Client: A tyrosine on a target loop, near some acidic helical residues, stands out at this site. The target is an archaeal UBC core domain-containing protein, and the binder is a nanobody.

Target: MPLPKEILKQRLEHELAICRRKLRHEIICSDETFSNFPVQITVNMKGVPAPVMRNGILTHRYNHKFLIEITEDYPYQKPIIRWQTDIFHPNIMIPEDGGYVCTKLLDDWDFSSNLLSFFKGIESLLCNPNPSNPYGTDSCTRAAEYFYKHPEYKPPMIVEKKPTIGIVKPAGKDEGKEVKKEEKTPEETTEKKESNPSEN

Starting nanobody: QVQLVESGGGLVQAEGSLRLSCLVSGDLISKGVMGWYRQAPGKQREFVARINIKDRTKYADSVRGRFTISKDNSKKTLYLQMGSLQPEDTAVYYCRLLMPNSYWGQGTQVTVSS

Here is the predicted structure of the unmutated complex.
Amino acid sequence: MPLPKEILKQRLEHELAICRRKLRHEIICSDETFSNFPVQITVNMKGVPAPVMRNGILTHRYNHKFLIEITEDYPYQKPIIRWQTDIFHPNIMIPEDGGYVCTKLLDDWDFSSNLLSFFKGIESLLCNPNPSNPYGTDSCTRAAEYFYKHPEYKPPMIVEKKPTIGIVKPAGKDEGKEVKKEEKTPEETTEKKESNPSEN
Amino acid sequence: QVQLVESGGGLVQAEGSLRLSCLVSGDLISKGVMGWYRQAPGKQREFVARINIKDRTKYADSVRGRFTISKDNSKKTLYLQMGSLQPEDTAVYYCRLLMPNSYWGQGTQVTVSS
């Protein structure tokens, strides 16, 4: 049973206000009154490196656009994401394929989940491609192949500039490049139930 | 809620043609990647063709040049035009929508006799 309209409106207003306050991203909502569902939210995400493939060379972009669709069943139904910008990622479809994002790789969703943690999960996914269970699209399978062959991949990190007085070593700093300890629930990503196989 | 209903299968002579159709519920045909897969008796389901939202297509090597995938968003229908059919094309053909989970139709039998 969906939340009462006024409760859902208050919750979404509150969560979006938190996101706008805490994130650098531009967040544009199609209906700030939350009267006509589904509501579409456009996010212009800034300063997060994600892989792109250009002329056979992996590089990165730092600004991304995606759409969030929220239905009147929120939060019982988590948002649906449609990626809108160029991407080379096993768990994110290119826009031409629908732009869907494998949100099963994020934290478990429940009634207490919120948009702030959702957006932070998307940032983490961008930085941590999971080649084990790509979507069955051409771009996602090619990306999975690439990252399977490059397990050393780490996104570019903006290292805080320290005063160089007396030191220089980035010794403890390289670690951030490497994988994270927090395991997404990697056991199955693309959710194809009877994935009887012959999938290209 | 997602429904995919294939039709157009049947018995056809070798070198013949068939056109498969898949009716897609709602306006979902424009929301993801559509495709055709097939499963012959005793074999695993295999990829045949797919078409994305921008009408870019991909084909299995075994059907390239003989089969054509297309769709008509206004009729909510995915098509597979199959030409130069051979007995090896005999299978149950399945319509698929990837959005982002896979949704499958019930299948339609294609039998190619020699």

Consultant: That is target Tyr100, which meets the binder's CDR1 and CDR3 loops, while CDR2 faces target Glu96, Asp97 and Asp138. Numbering runs sequentially along each chain, without an antibody scheme. Every structure and outcome here is computed, and none comes from an assay.

Client: What does Ile53Thr do in the binder's CDR2?

Consultant: It underperforms the starting design in silico. Ile53 makes a backbone-to-backbone hydrogen bond with target Glu96 and rests against Asp97. Threonine keeps that bond and adds another to the Glu96 backbone, but loses the Asp97 contact, which may be worth more. The starting design remains the current lead.

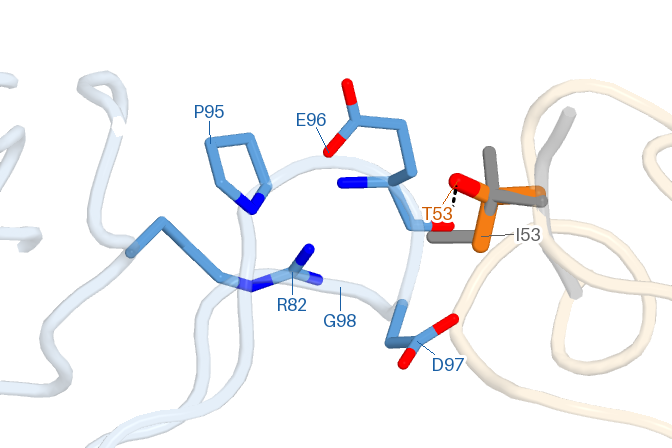
Ile53Thr near target Glu96 and Asp97, with the old side chain gray, the new one orange and target residues blue. Here and below, any dashes link polar atoms that lie close in one sampled model; a bond that most other predictions lack is treated as absent in the text.

Client: And Lys58Tyr, also in CDR2?

Consultant: This variant is predicted to bind more tightly and becomes the current lead. A salt bridge to target Asp138 gives way to a ring lying against that residue. As the pose shifts, binder Arg50 hydrogen-bonds to the target's Gly136 backbone and touches Thr137, while binder Lys31 is no longer close to the like-charged target Arg82. The benefit may come from this resettling as well as the ring.

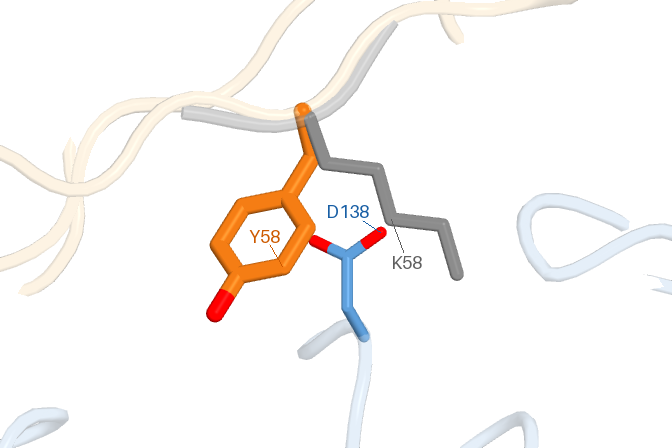
Lys58Tyr beside target Asp138, with the old binder superimposed on the new pose.

Client: How does Val33Ser fare in CDR1?

Consultant: It is expected to hurt. Valine nestles against target Asp97, whereas serine hydrogen-bonds to it. Binder Arg50 gains contact with target Asp138, but binder Asn52 loses its hydrogen bond to Asp97, and CDR3 loses contact with target Met93 and Tyr135. Valine's bulk probably helps hold the neighboring loops in position.

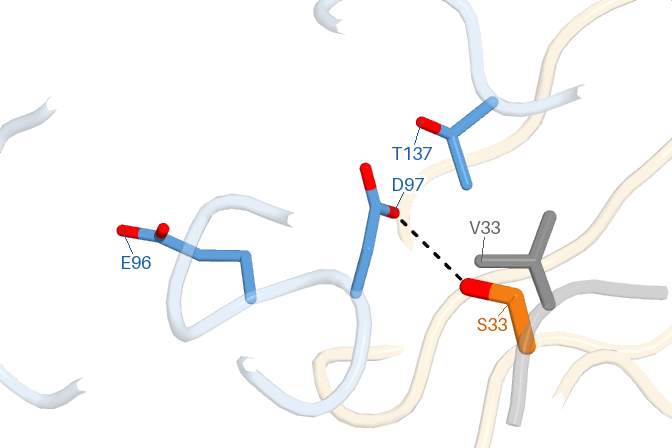
Val33Ser with target Glu96, Asp97 and Thr137.

Client: What about reversing a CDR1 charge with Lys31Asp?

Consultant: The predicted effect is neutral, so Lys31 stays. Both residues hydrogen-bond to target Tyr100 through their backbone, which any ordinary side chain permits. The current lead already avoids the close approach to target Arg82, so there may be little repulsion to relieve.

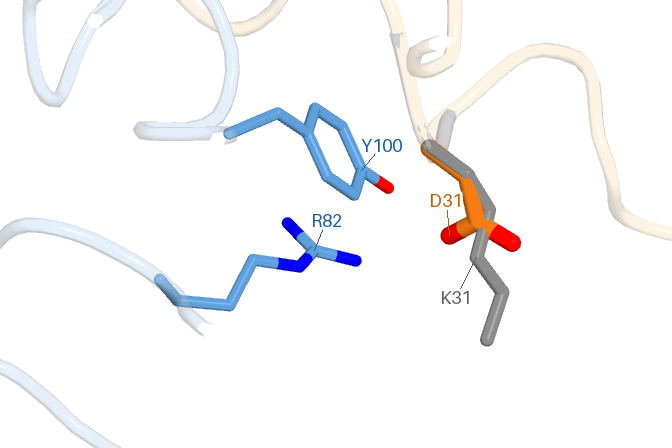
Lys31Asp with target Arg82 and Tyr100.

Client: Does Arg50Lys change anything in CDR2?

Consultant: It is predicted to bind far more weakly. Arginine bonds to the target's Gly136 backbone and lies against Thr137. Lysine only grazes Gly136 and Asp138, and the nanobody adopts a different pose. Since the charge is unchanged, arginine's longer reach and flat, hydrogen-bonding guanidinium group are the likely difference.

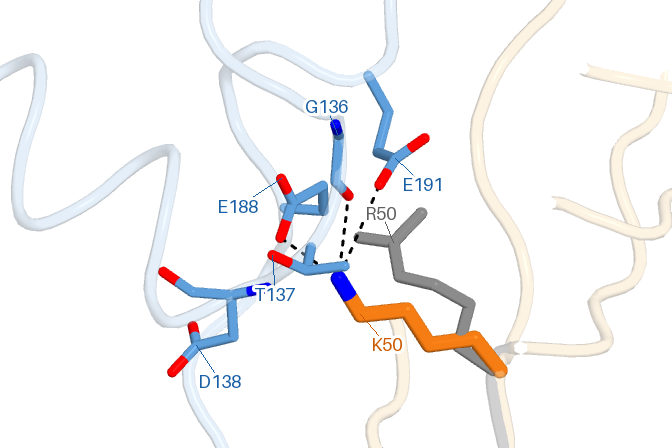
Arg50Lys with target Gly136, Thr137 and Asp138.

Client: What happens with Asn101Ser in CDR3?

Consultant: It performs about like the current lead in silico and is not kept. Neither small polar side chain makes a lasting contact with the target, so there is apparently little to gain or lose.

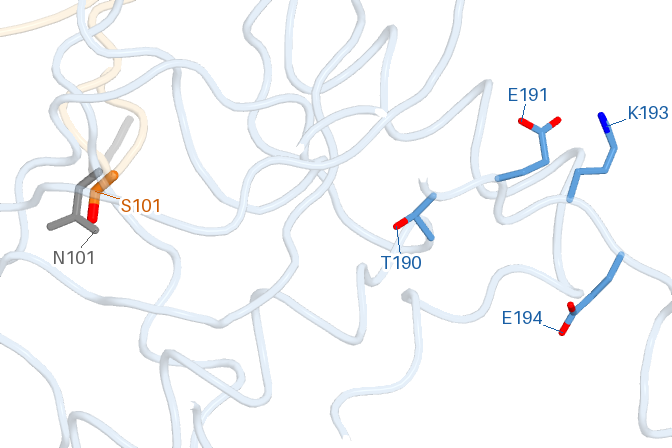
Asn101Ser with target Thr190, Glu191, Lys193 and Glu194.

Client: Returning to CDR2, what of Tyr58Arg?

Consultant: The predicted effect is negative. Arginine lies against target Asp138, as tyrosine does, and adds a salt bridge, while binder Leu98 picks up target Tyr135. However, the new positive charge sits near target Arg142, and repulsion may offset the attraction. Both lysine and arginine trail tyrosine here, suggesting that a ring suits this spot better than a flexible cation.

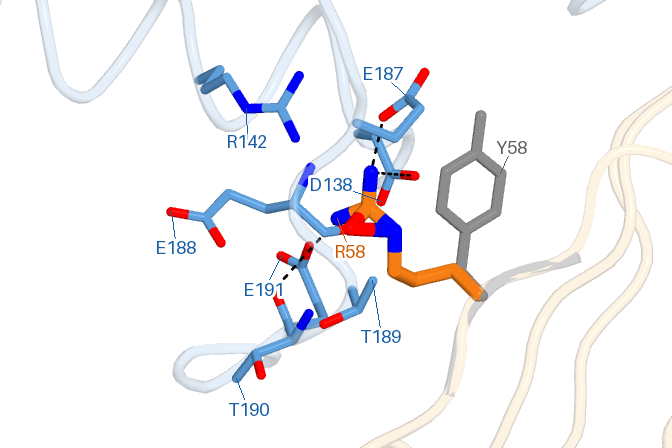
Tyr58Arg with target Asp138 and Arg142.

Client: And Tyr58Trp at the same position?

Consultant: It is expected neither to help nor to hurt, so tyrosine stays. Tryptophan preserves the contact with target Asp138 and adds a hydrogen bond to it, without apparent benefit. That fits the idea that an aromatic surface is what counts.

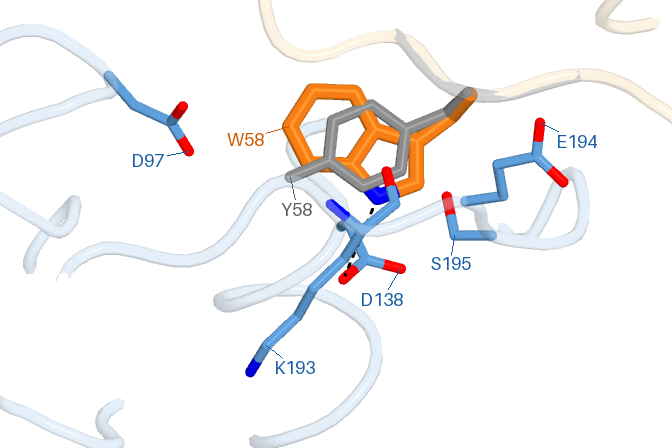
Tyr58Trp with target Asp97 and Asp138.

Client: How does Leu98Ile turn out in CDR3?

Consultant: It outperforms the current lead in silico and takes its place. Leucine touches target Met93 and Gly136, while isoleucine touches Gly136 and Thr137. Binder Val33 now also reaches Thr137, although binder Pro100 loses target Tyr135. Isoleucine branches closer to the backbone, which plausibly gives a snugger fit against this target loop.

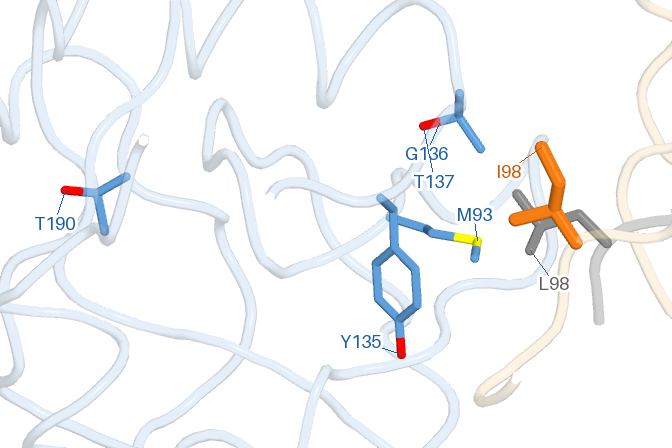
Leu98Ile with target Met93, Gly136 and Thr137.

Client: What does Pro100Ala do further along CDR3?

Consultant: It is expected to help, and joins Lys58Tyr and Leu98Ile in the current lead. Alanine retains proline's contact with target Tyr100 and adds a backbone hydrogen bond to target Tyr135. Proline has no amide hydrogen and restricts the chain, so replacing it may free the backbone to make that bond.

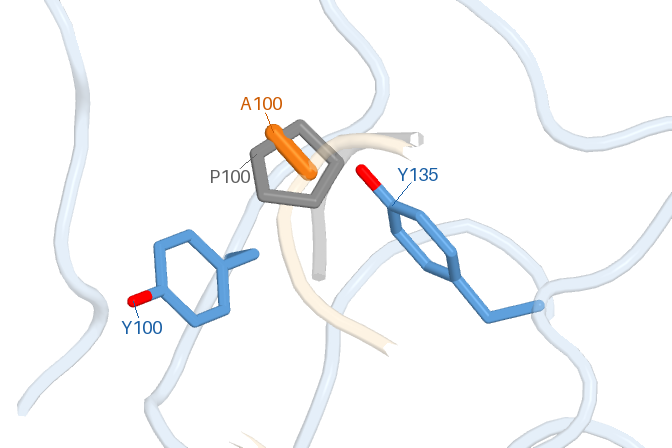
Pro100Ala with target Tyr100 and Tyr135.

Client: What about Val33Ile in CDR1?

Consultant: The predicted effect is strongly negative. Isoleucine touches target Asp97 and Thr137 just as valine does, but binder Ile98 loses Thr137. The extra carbon may crowd a tight space, though the contacts alone hardly explain so large a drop. With serine also unfavorable, valine seems the best fit of those tried.

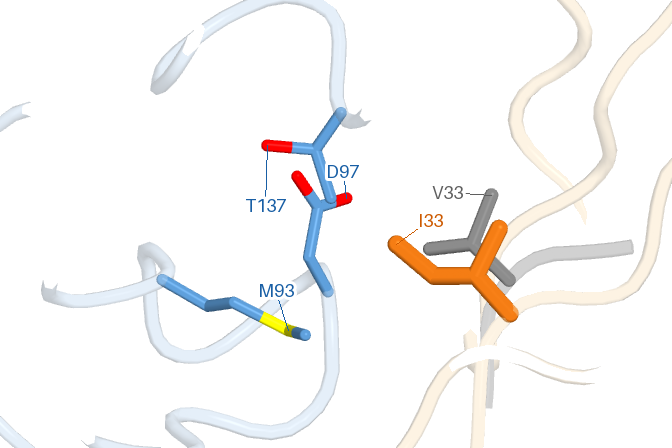
Val33Ile with target Met93, Asp97 and Thr137.

Client: And Tyr59Val in CDR2?

Consultant: Predicted binding is essentially unchanged, and Tyr59 stays. Although it directly follows binder Tyr58, neither the ring nor the smaller valine engages the target consistently.

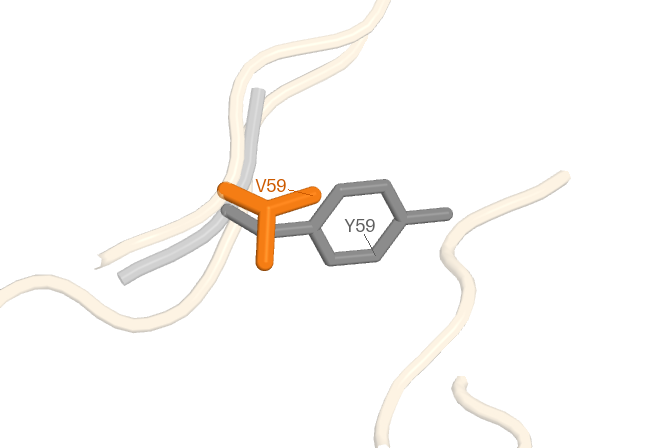
Tyr59Val, with no target residue close enough to be drawn.

Client: How does Ile53Ser compare in CDR2?

Consultant: This variant is predicted to bind more weakly. Serine keeps the backbone pairing with target Glu96 and adds a hydrogen bond to its backbone, but gives up isoleucine's contact with Asp97. Threonine makes the same trade in the starting design, again suggesting that the extra bond cannot replace the packing.

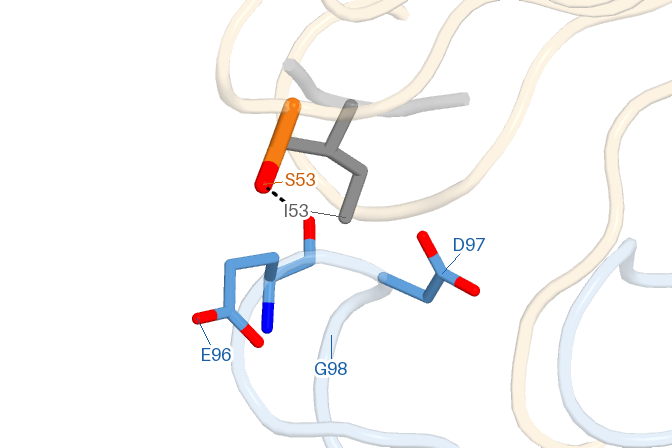
Ile53Ser with target Glu96, Asp97 and Gly98.

Client: What comes of Arg96Lys in the binder's CDR3?

Consultant: It matches the current lead in silico and is not adopted. Arginine merely brushes target Gly136, and lysine has no persistent contact. The same replacement is costly at binder position 50, presumably because that arginine holds on to the target.

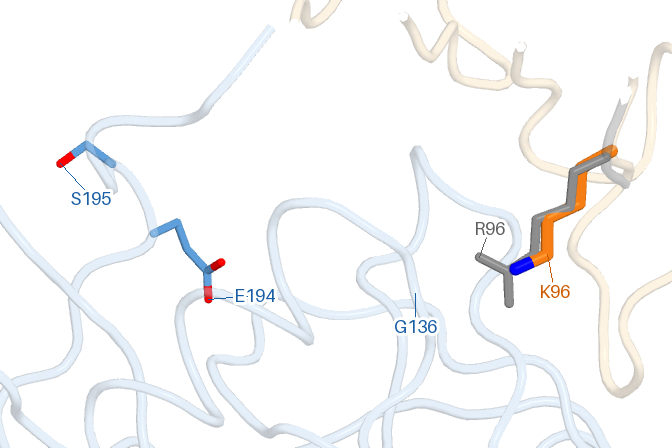
Arg96Lys with target Gly136, Glu194 and Ser195.

Client: What does Ile53Thr do on the current lead?

Consultant: Here its predicted effect is neutral, so isoleucine stays. Threonine again keeps the backbone pairing and adds a bond to the target's Glu96 backbone, but now it also preserves contact with Asp97. Its methyl group, which serine lacks, may reach Asp97 in this pose. The same replacement can thus fare differently as the surrounding interface changes.

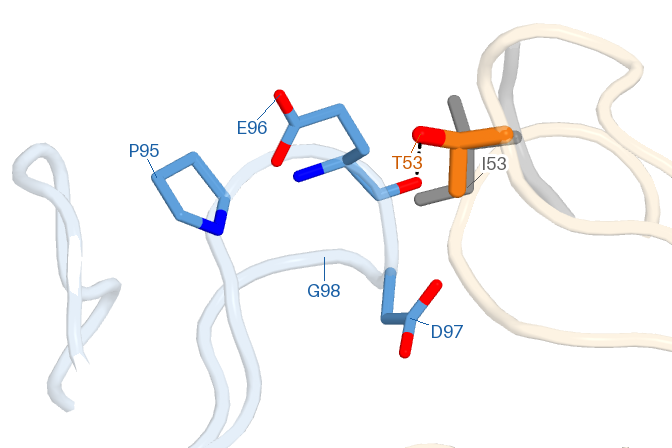
Ile53Thr with target Pro95, Glu96, Asp97 and Gly98.

Client: Which design is best overall?

Consultant: The one carrying Lys58Tyr, Leu98Ile and Pro100Ala. It is predicted to bind far more tightly than the start, with a confidently modelled interface, though real binding is unknown.

Final nanobody: QVQLVESGGGLVQAEGSLRLSCLVSGDLISKGVMGWYRQAPGKQREFVARINIKDRTYYADSVRGRFTISKDNSKKTLYLQMGSLQPEDTAVYYCRLIMANSYWGQGTQVTVSS

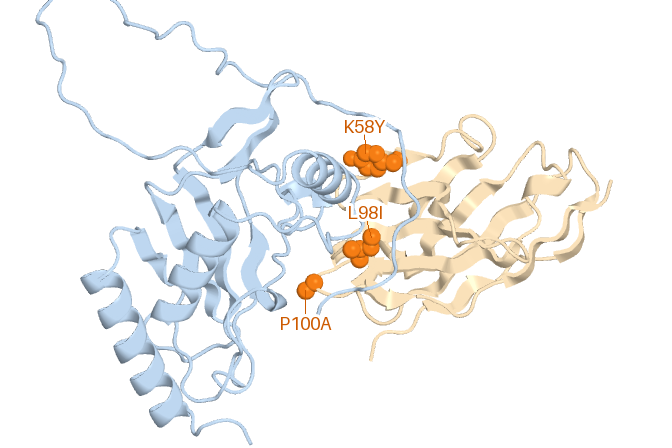
The final complex, with the target pale blue, the binder pale orange and side chains that differ from the start as orange spheres.

Client: So what does this target want from a binder?

Consultant: Around target Glu96 and Asp97, the predictions favor valine at binder position 33 and a side chain at 53, such as isoleucine, that packs against Asp97 while its backbone pairs with Glu96. Binder Asn52 and Lys54 also contact this patch but are not varied.

Along target Tyr135 to Asp138, they favor arginine at binder position 50, which in the final model bonds to the Gly136 backbone and forms a salt bridge with Asp138. They also favor an aromatic ring at 58, isoleucine at 98, and alanine at 100 with its backbone bonded to Tyr135. Target Tyr100 is met by binder Met99, Ala100 and the backbone of Lys31. The replacements tried at binder positions 31, 59, 96 and 101 make little difference.

The predictions argue against lysine at 50, a positive charge at 58, shrinking or enlarging Val33, and giving up close packing on target Asp97 for an extra hydrogen bond.